# Side-chain chemistry in a minibinder against a DUF7661 protein

The target was a bacterial DUF7661 domain-containing protein, possibly just one domain of it. The site comprised a helix bearing both acidic and hydrophobic residues, together with a neighboring, largely hydrophobic loop.

Target sequence: MKALRFDVFGRRVLIAASKNGWVTFYLGDDGKRRSAPDIVVPPDIPESGIAQYLDDICHEWATEHHPSVKQLD

Starting minibinder, 90 residues: MSRRYRPARRRFRRLLKKYIGLSQKAVDEVDRRILAYVERKAAAGDLNPPDEDVDAVVDEVVALQASKVSNVEFFYEFLKMFARALLKAA

Computed backbone of the complex, before any changes:
Amino acid sequence: MKALRFDVFGRRVLIAASKNGWVTFYLGDDGKRRSAPDIVVPPDIPESGIAQYLDDICHEWATEHHPSVKQLD
Amino acid sequence: MSRRYRPARRRFRRLLKKYIGLSQKAVDEVDRRILAYVERKAAAGDLNPPDEDVDAVVDEVVALQASKVSNVEFFYEFLKMFARALLKAA
């Protein structure tokens, strides 16, 4: 099972592969996952395109200190 | 009123073309219908409607454009994200 971590304009988001596509979570400071139903990643977005997709759909969160989405792993 | 929605509308209009592949005319129609729904909810003070309420308007909009979209399930989820973004801006 593959899981990718992203810094989405200061928010930590986990994208995990499942049999039905990508499942999304917010990660808390305690490391616990919380479902992120406001972020939907379609299965036809390739792994290499997820960062750009998140940047596109969440760009209203961008700030001077967090200008773009970064992959953490 | 329209000013508060403008950043989210501008973004989602662009994303409808990029990720859904809608023509400009279809984007205009989708935008108009979703905004009208959100304005009705805002006027009623109903800024966090249940998913079934949002699903109903999204179903209607998807039905109008379904023949022009290759991934209808993603289109549906995308429109729910759009509606929720506008409700947050209201």

All structures and binding outcomes here were predicted by computation, and none was measured.

Binder helix 1 lay against target Y53, D56, I57 and E60, while helix 4 met the loop at target V40 and P42. Each design was made from, and compared with, the best one so far, called the reference. Residues belong to the binder unless marked as the target's.

## 1. R11->Y/K18->H

In helix 1, R11 rested against target E60, and K18 formed a salt bridge with target D56. With both mutations adopted, the target was predicted to be held far more weakly. No reliable pose emerged, but removing positive charge opposite an acidic helix was a plausible cause.

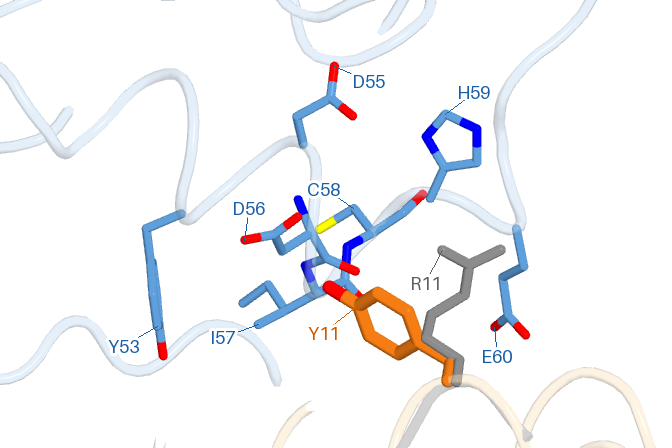
R11->Y overlaid on the reference pose near target D56, H59 and E60, with the old side chain gray, the new one orange and target residues blue. Each close-up shows one of several predicted models, with close polar atoms joined by dashes; the text goes by what most predictions agree on, which may be fewer bonds.

## 2. R11->Q/L15->V/K18->T/E77->D

Alongside R11 and K18, this design changed L15, which touched target D56 and I57, and E77, which met target V40 from helix 4. Predicted binding worsened. The new placement was uncertain, and either lost charge or shorter side chains could have been responsible.

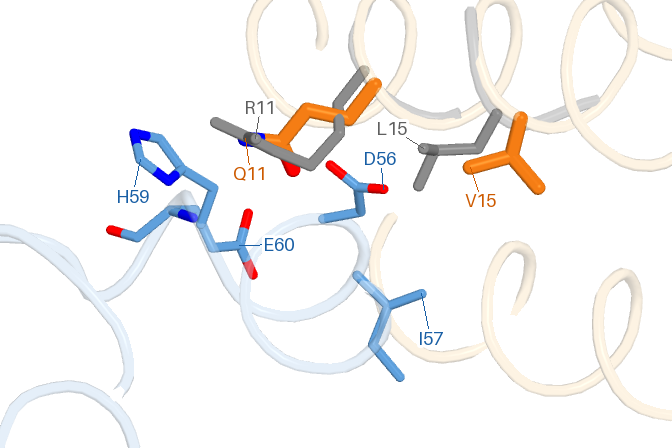
R11->Q/L15->V overlaid on the reference pose beside target D56, I57 and E60.

## 3. F74->D/M81->I

On helix 4, F74 lay against target P42 and Y53, and M81 against target V40. Introduced into the binder, the pair gave a computed affinity that was severely compromised. No dependable contacts could be read, though a charged aspartate probably suited this hydrophobic patch poorly.

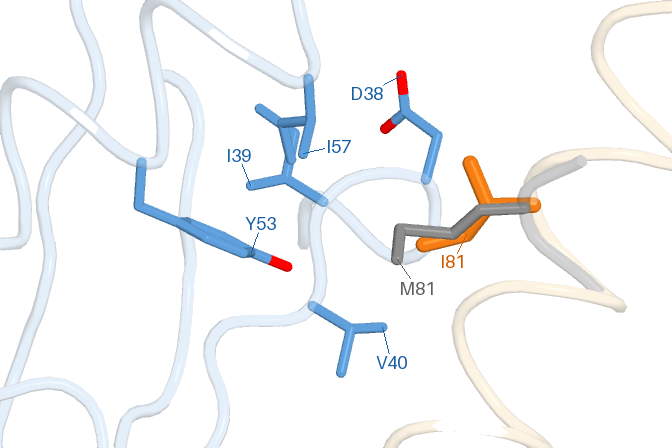
M81->I superimposed on the reference pose near target I39, V40 and I57.

## 4. R11->N/F74->L

R11 had contacted target E60, and F74 target P42 and Y53. Modeling suggested that these mutations, versus the reference, loosened binding. The pose was unresolved. Leucine kept hydrophobic character without the ring, while asparagine gave up reach and charge, so either might have mattered.

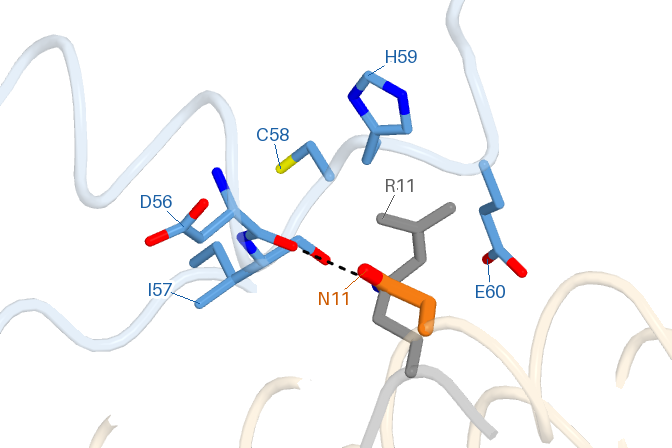
R11->N beside target D56, H59 and E60.

## 5. Y19->M/K41->Q/L64->E/K88->A

Y19 of helix 1 touched target I45, Y53 and D56, hydrogen bonding to the last. K41, L64 and K88, in helices 2, 3 and 4, had no lasting target contact. With this set adopted, the predicted hold on the target was much weaker. No clear pose remained. Losing the tyrosine was the obvious suspect, although the other mutations also made the binder more negative.

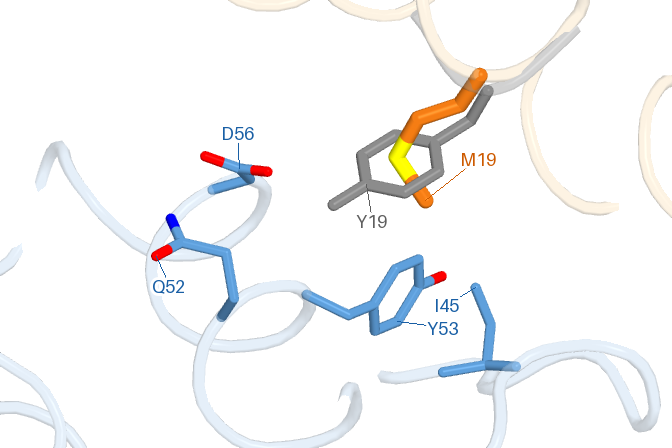
Y19->M overlaid on the reference pose near target I45, Y53 and D56.

## 6. R11->K/Y19->M/N71->R/E77->A

R11 and Y19 faced the target helix, E77 touched target V40, and loop residue N71 grazed target D44. Computed binding with these mutations worsened. Without a trustworthy pose the cause stayed open, though methionine could not have supplied the tyrosine's hydroxyl bond.

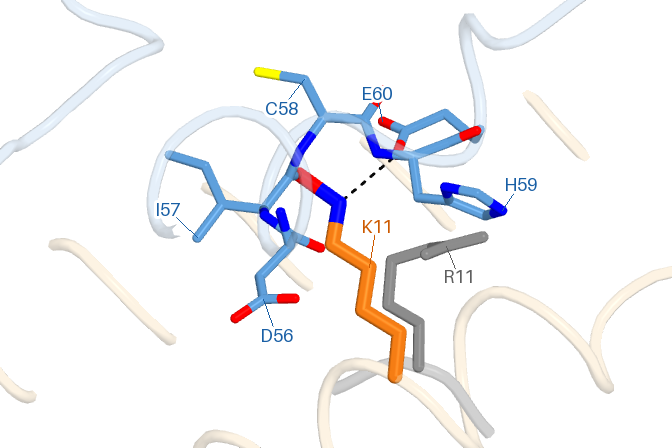
R11->K near target D56, I57 and E60.

## 7. L15->I/F74->M

L15 sat against target D56 and I57, and F74 against target P42 and Y53. Once introduced, the two mutations compromised the predicted affinity. The binder could not be placed reliably. Both replacements were hydrophobic, suggesting that shape also mattered at one or both positions.

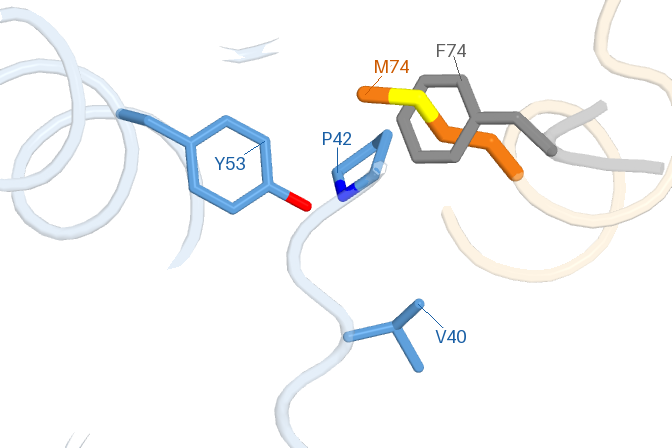
F74->M beside target V40, P42 and Y53.

## 8. A8->G/R11->H/K18->E/Y19->H

Along helix 1, A8 brushed target E60, R11 rested on it, and K18 and Y19 bonded to target D56. The calculation suggested that this set loosened binding relative to the reference. The geometry was uncertain, but glutamate may have repelled target D56, and glycine tends to destabilize helices.

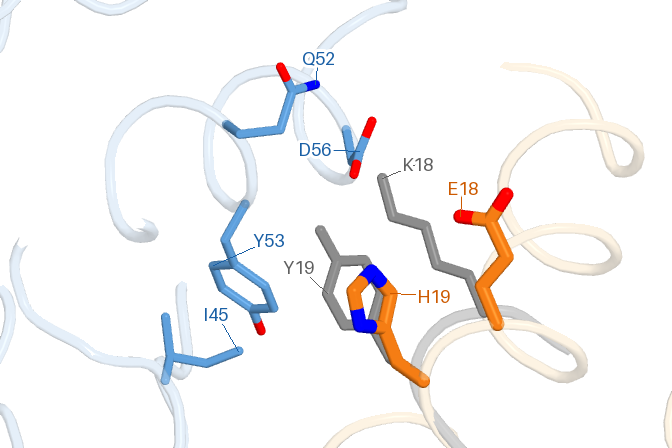
K18->E/Y19->H superimposed on the reference pose near target Y53 and D56.

## 9. I20->L/A26->S/A85->R/A89->L

I20 in helix 1, A26 in helix 2, and A85 and A89 in helix 4 all lacked steady target contacts. With these mutations adopted, the target was predicted to be held more tightly, and this design became the reference.

R85 hydrogen bonded to the backbone of target D38 and I57 and formed a salt bridge with target E60. The other new residues made no consistent contact. F74 gained packing against target V40, V41 and P43, while Y19 lost target I45. A long cation reaching groups that alanine could not was the likeliest explanation, although it was not tested alone.

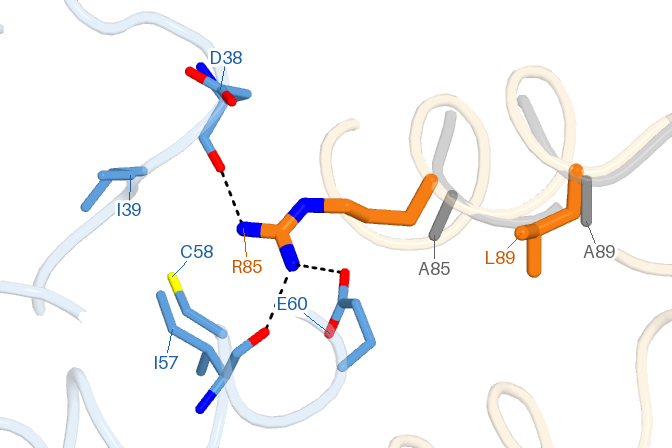
A85->R/A89->L near target D38, I57 and E60.

## 10. R11->K/M81->F

In the new reference, R11 formed a salt bridge with target E60, and M81 nestled among target D38, I39, V40 and I57. Predicted binding with this pair worsened sharply, leaving no credible pose. A rigid ring may not have fitted where methionine did, or lysine may have replaced arginine's hydrogen bonding poorly.

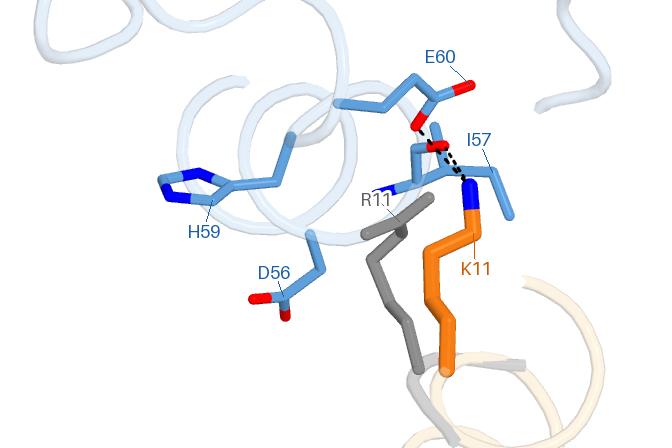
R11->K beside target D56, H59 and E60.

## 11. R11->M/R14->K/N71->L/R85->Y

R11 and R85 paired with target E60, R14 of helix 1 paired with target D56, and N71 skimmed target P43 and D44. Introduced together, the mutations left the computed affinity badly compromised. No pose was dependable, but removing both cationic partners of target E60 offered a likely reason.

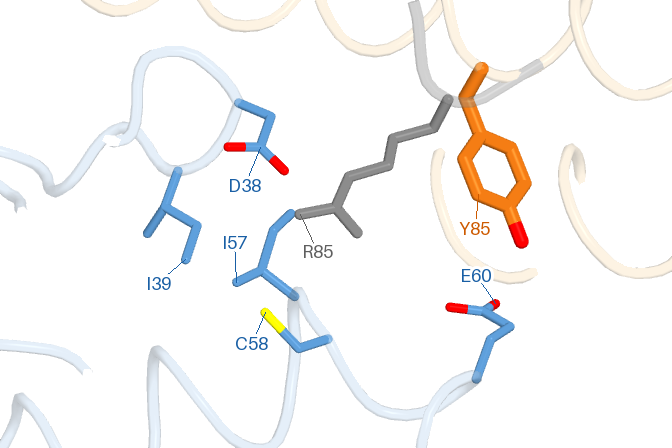
R85->Y near target D38, I57 and E60.

## 12. R14->E/K18->R/F74->V/E77->D

R14 and K18 formed salt bridges with target D56, F74 covered target V40 through P43 and Y53, and E77 touched target V40. Modeling suggested that the set greatly loosened binding versus the reference. Contacts could not be assigned. Charge reversal at 14 and a much smaller side chain at 74 were both plausible causes.

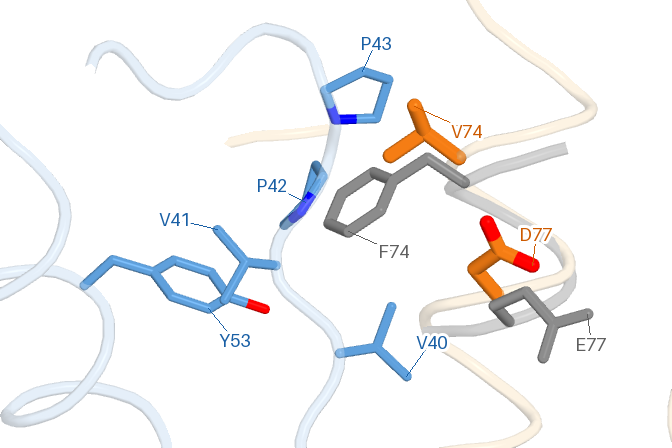
F74->V/E77->D beside target V40, P42 and Y53.

## 13. L20->I/R85->K

L20 had no stable target contact, while R85 bonded to target E60 and the backbone of target D38 and I57. With this pair adopted, the target was predicted to be held far more tightly, making this design the reference.

K85 kept the salt bridge to target E60 and the backbone bond to target I57. It lost the bond to target D38 but now also packed against target I57. Lysine's slimmer tip may have fitted better here. The restored I20 made no steady contact, yet could have helped through the binder's own fold.

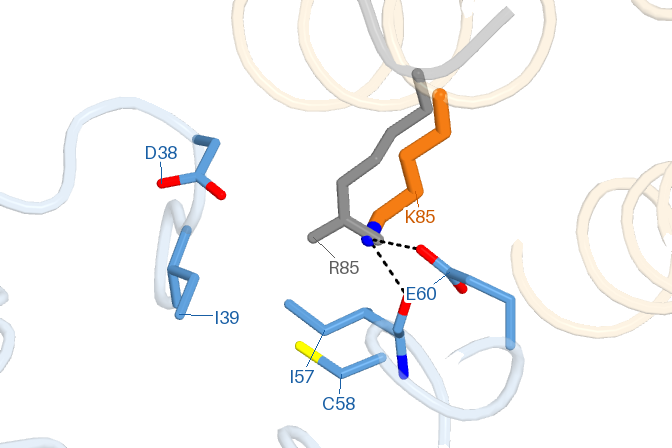
R85->K near target D38, I57 and E60.

## 14. L15->I/Y19->A/F74->L/K85->E

L15 and Y19 met the target helix around D56, F74 covered the target loop, and K85 engaged target I57 and E60. Computed binding with these mutations worsened greatly, and no reliable pose was found. Losing aromatic packing and placing an acid beside target E60 could each have contributed.

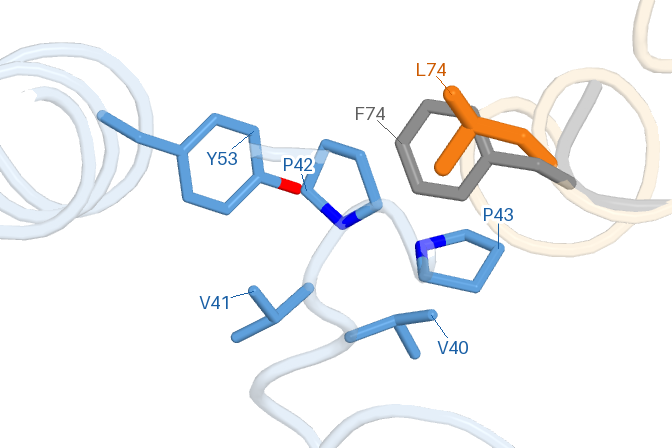
F74->L overlaid on the reference pose near target V40, P42 and Y53.

## 15. L15->M/L89->I

L15 touched target D56 and I57, and in this reference L89 leaned on target E60. Introduced into the binder, the pair gave a predicted affinity that was heavily compromised.

M15 kept the same partners, but I89 had no steady contact. F82 gained target I57, while F74 lost target Y53. Isoleucine's branching near the backbone or methionine's different shape may have shifted the packing, though these modest changes did not fully explain so large a loss.

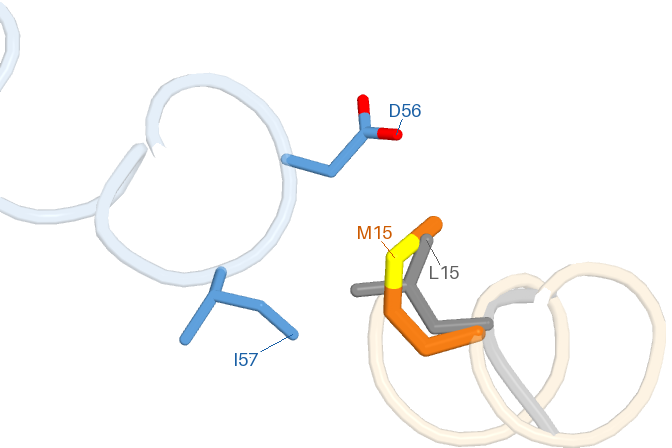
L15->M beside target D56 and I57.

## 16. D46->N/E77->K

Loop residue D46 had no lasting target contact, and E77 lay against target V40. The modeled complex suggested that these mutations left binding essentially unchanged, so the reference was kept. K77 still touched target V40, implying that this contact relied on the side chain's hydrocarbon stem more than its charge.

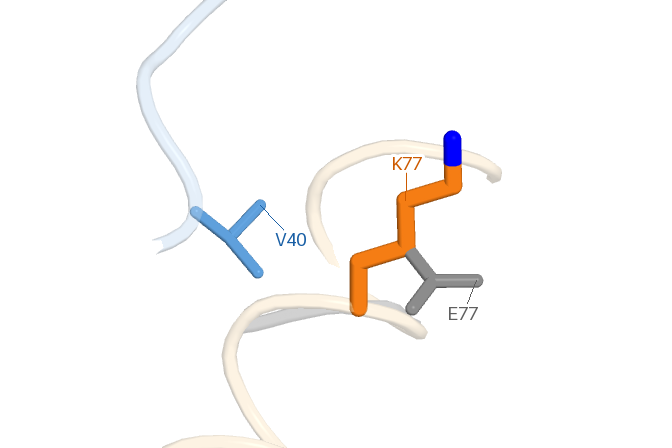
E77->K beside target V40.

## 17. Y19->R/N71->Y/E77->W/L89->D

Y19 engaged target Y53 and D56, N71 grazed target P43, E77 met target V40, and L89 met target E60. With this set adopted, the expected hold on the target was far weaker. The pose was indeterminate. Loss of the tyrosine, added bulk at 77 or repulsion between D89 and target E60 might have been responsible.

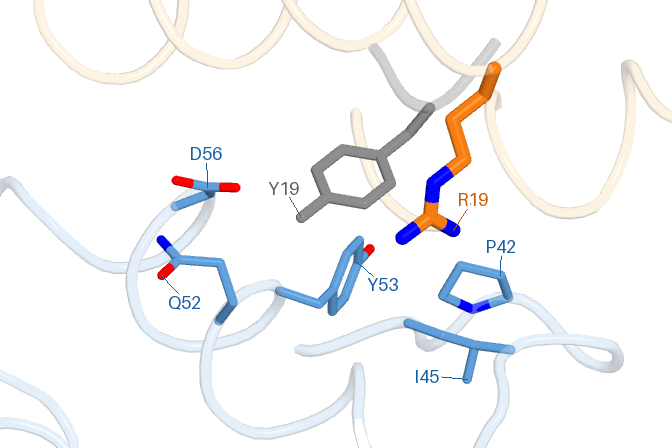
Y19->R superimposed on the reference pose near target I45, Y53 and D56.

## 18. R3->E/L64->K/Q65->M/S70->K

R3 and S70 lay in loops, and L64 and Q65 in helix 3, none in steady contact with the target. Predicted binding held at about the same level, and the mutations were not carried forward. The new residues also stayed off the interface, which probably explained the tolerance.

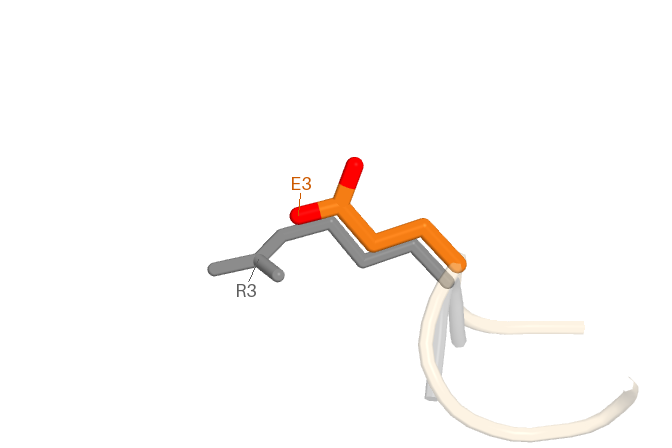
R3->E, with no target residue near enough to be drawn.

## 19. R4->K/Y19->K

R4 of helix 1 hydrogen bonded to the backbone of target E60, while Y19 touched target Y53 and bonded to target D56. Introducing the two lysines compromised the computed affinity.

K4 made no steady contact, and K19 only brushed target I45. K18 lost its salt bridge to target D56, F74 lost target Y53, and L15 traded target I57 for Y53. New packing of R11 on target D56 and F12 on target I57 apparently did not compensate. Helix 1 may have shifted after losing contacts at both ends.

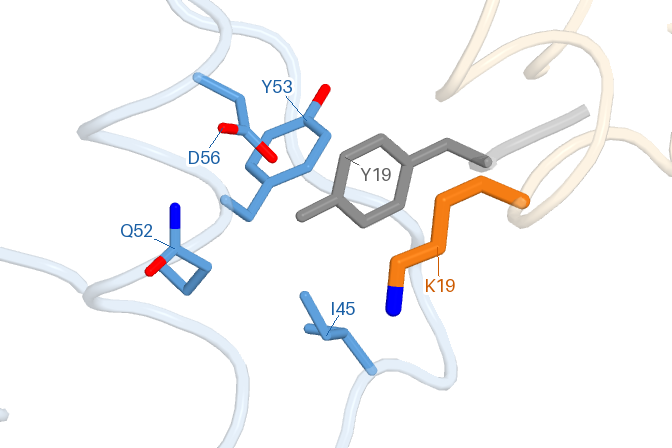
Y19->K near target I45, Y53 and D56.

## What this target wants from a binder

Design 13 was the best overall, with far better predicted binding than the start and a confidently modeled interface. Its net mutations were A26->S/A85->K/A89->L.

Final sequence: MSRRYRPARRRFRRLLKKYIGLSQKSVDEVDRRILAYVERKAAAGDLNPPDEDVDAVVDEVVALQASKVSNVEFFYEFLKMFARKLLKLA

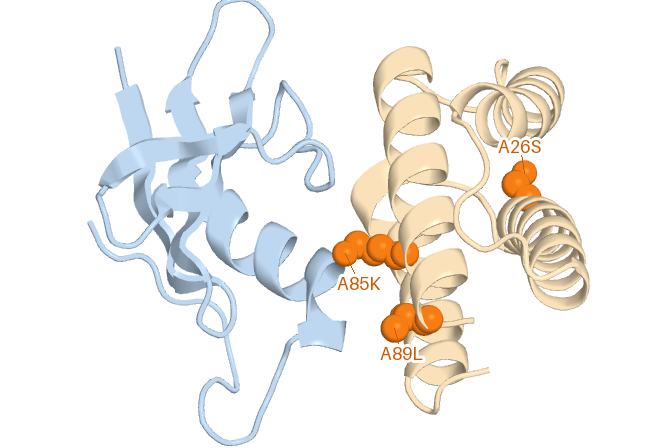
The whole final complex, with the target pale blue, the binder pale orange and side chains that differ from the start as orange spheres.

The predictions favored long, positive side chains around the target's acidic helix: R14 and K18 at target D56, R11 and K85 at target E60, and R4 at that glutamate's backbone. Position 85 changed in both improvements, each time with other mutations. In the best design its lysine combined a salt bridge, a backbone hydrogen bond and packing.

They also favored closely fitted hydrophobic residues: leucine at 15 against target I57, phenylalanine at 74 across the target loop and Y53, flexible methionine at 81 between that loop and target I57, and leucine at 89 against target E60. Tyrosine at 19 supplied both a ring for target Y53 and a hydrogen bond for target D56.

Position 77 and several positions off the interface tolerated change. The predictions disfavored designs that removed cations or added acids near target D56 and E60, or that replaced Y19 or F74. Even conservative pairs of swaps involving 15, 74 and 89 fared poorly. Because mutations always came in groups, these preferences for individual positions remained inferences.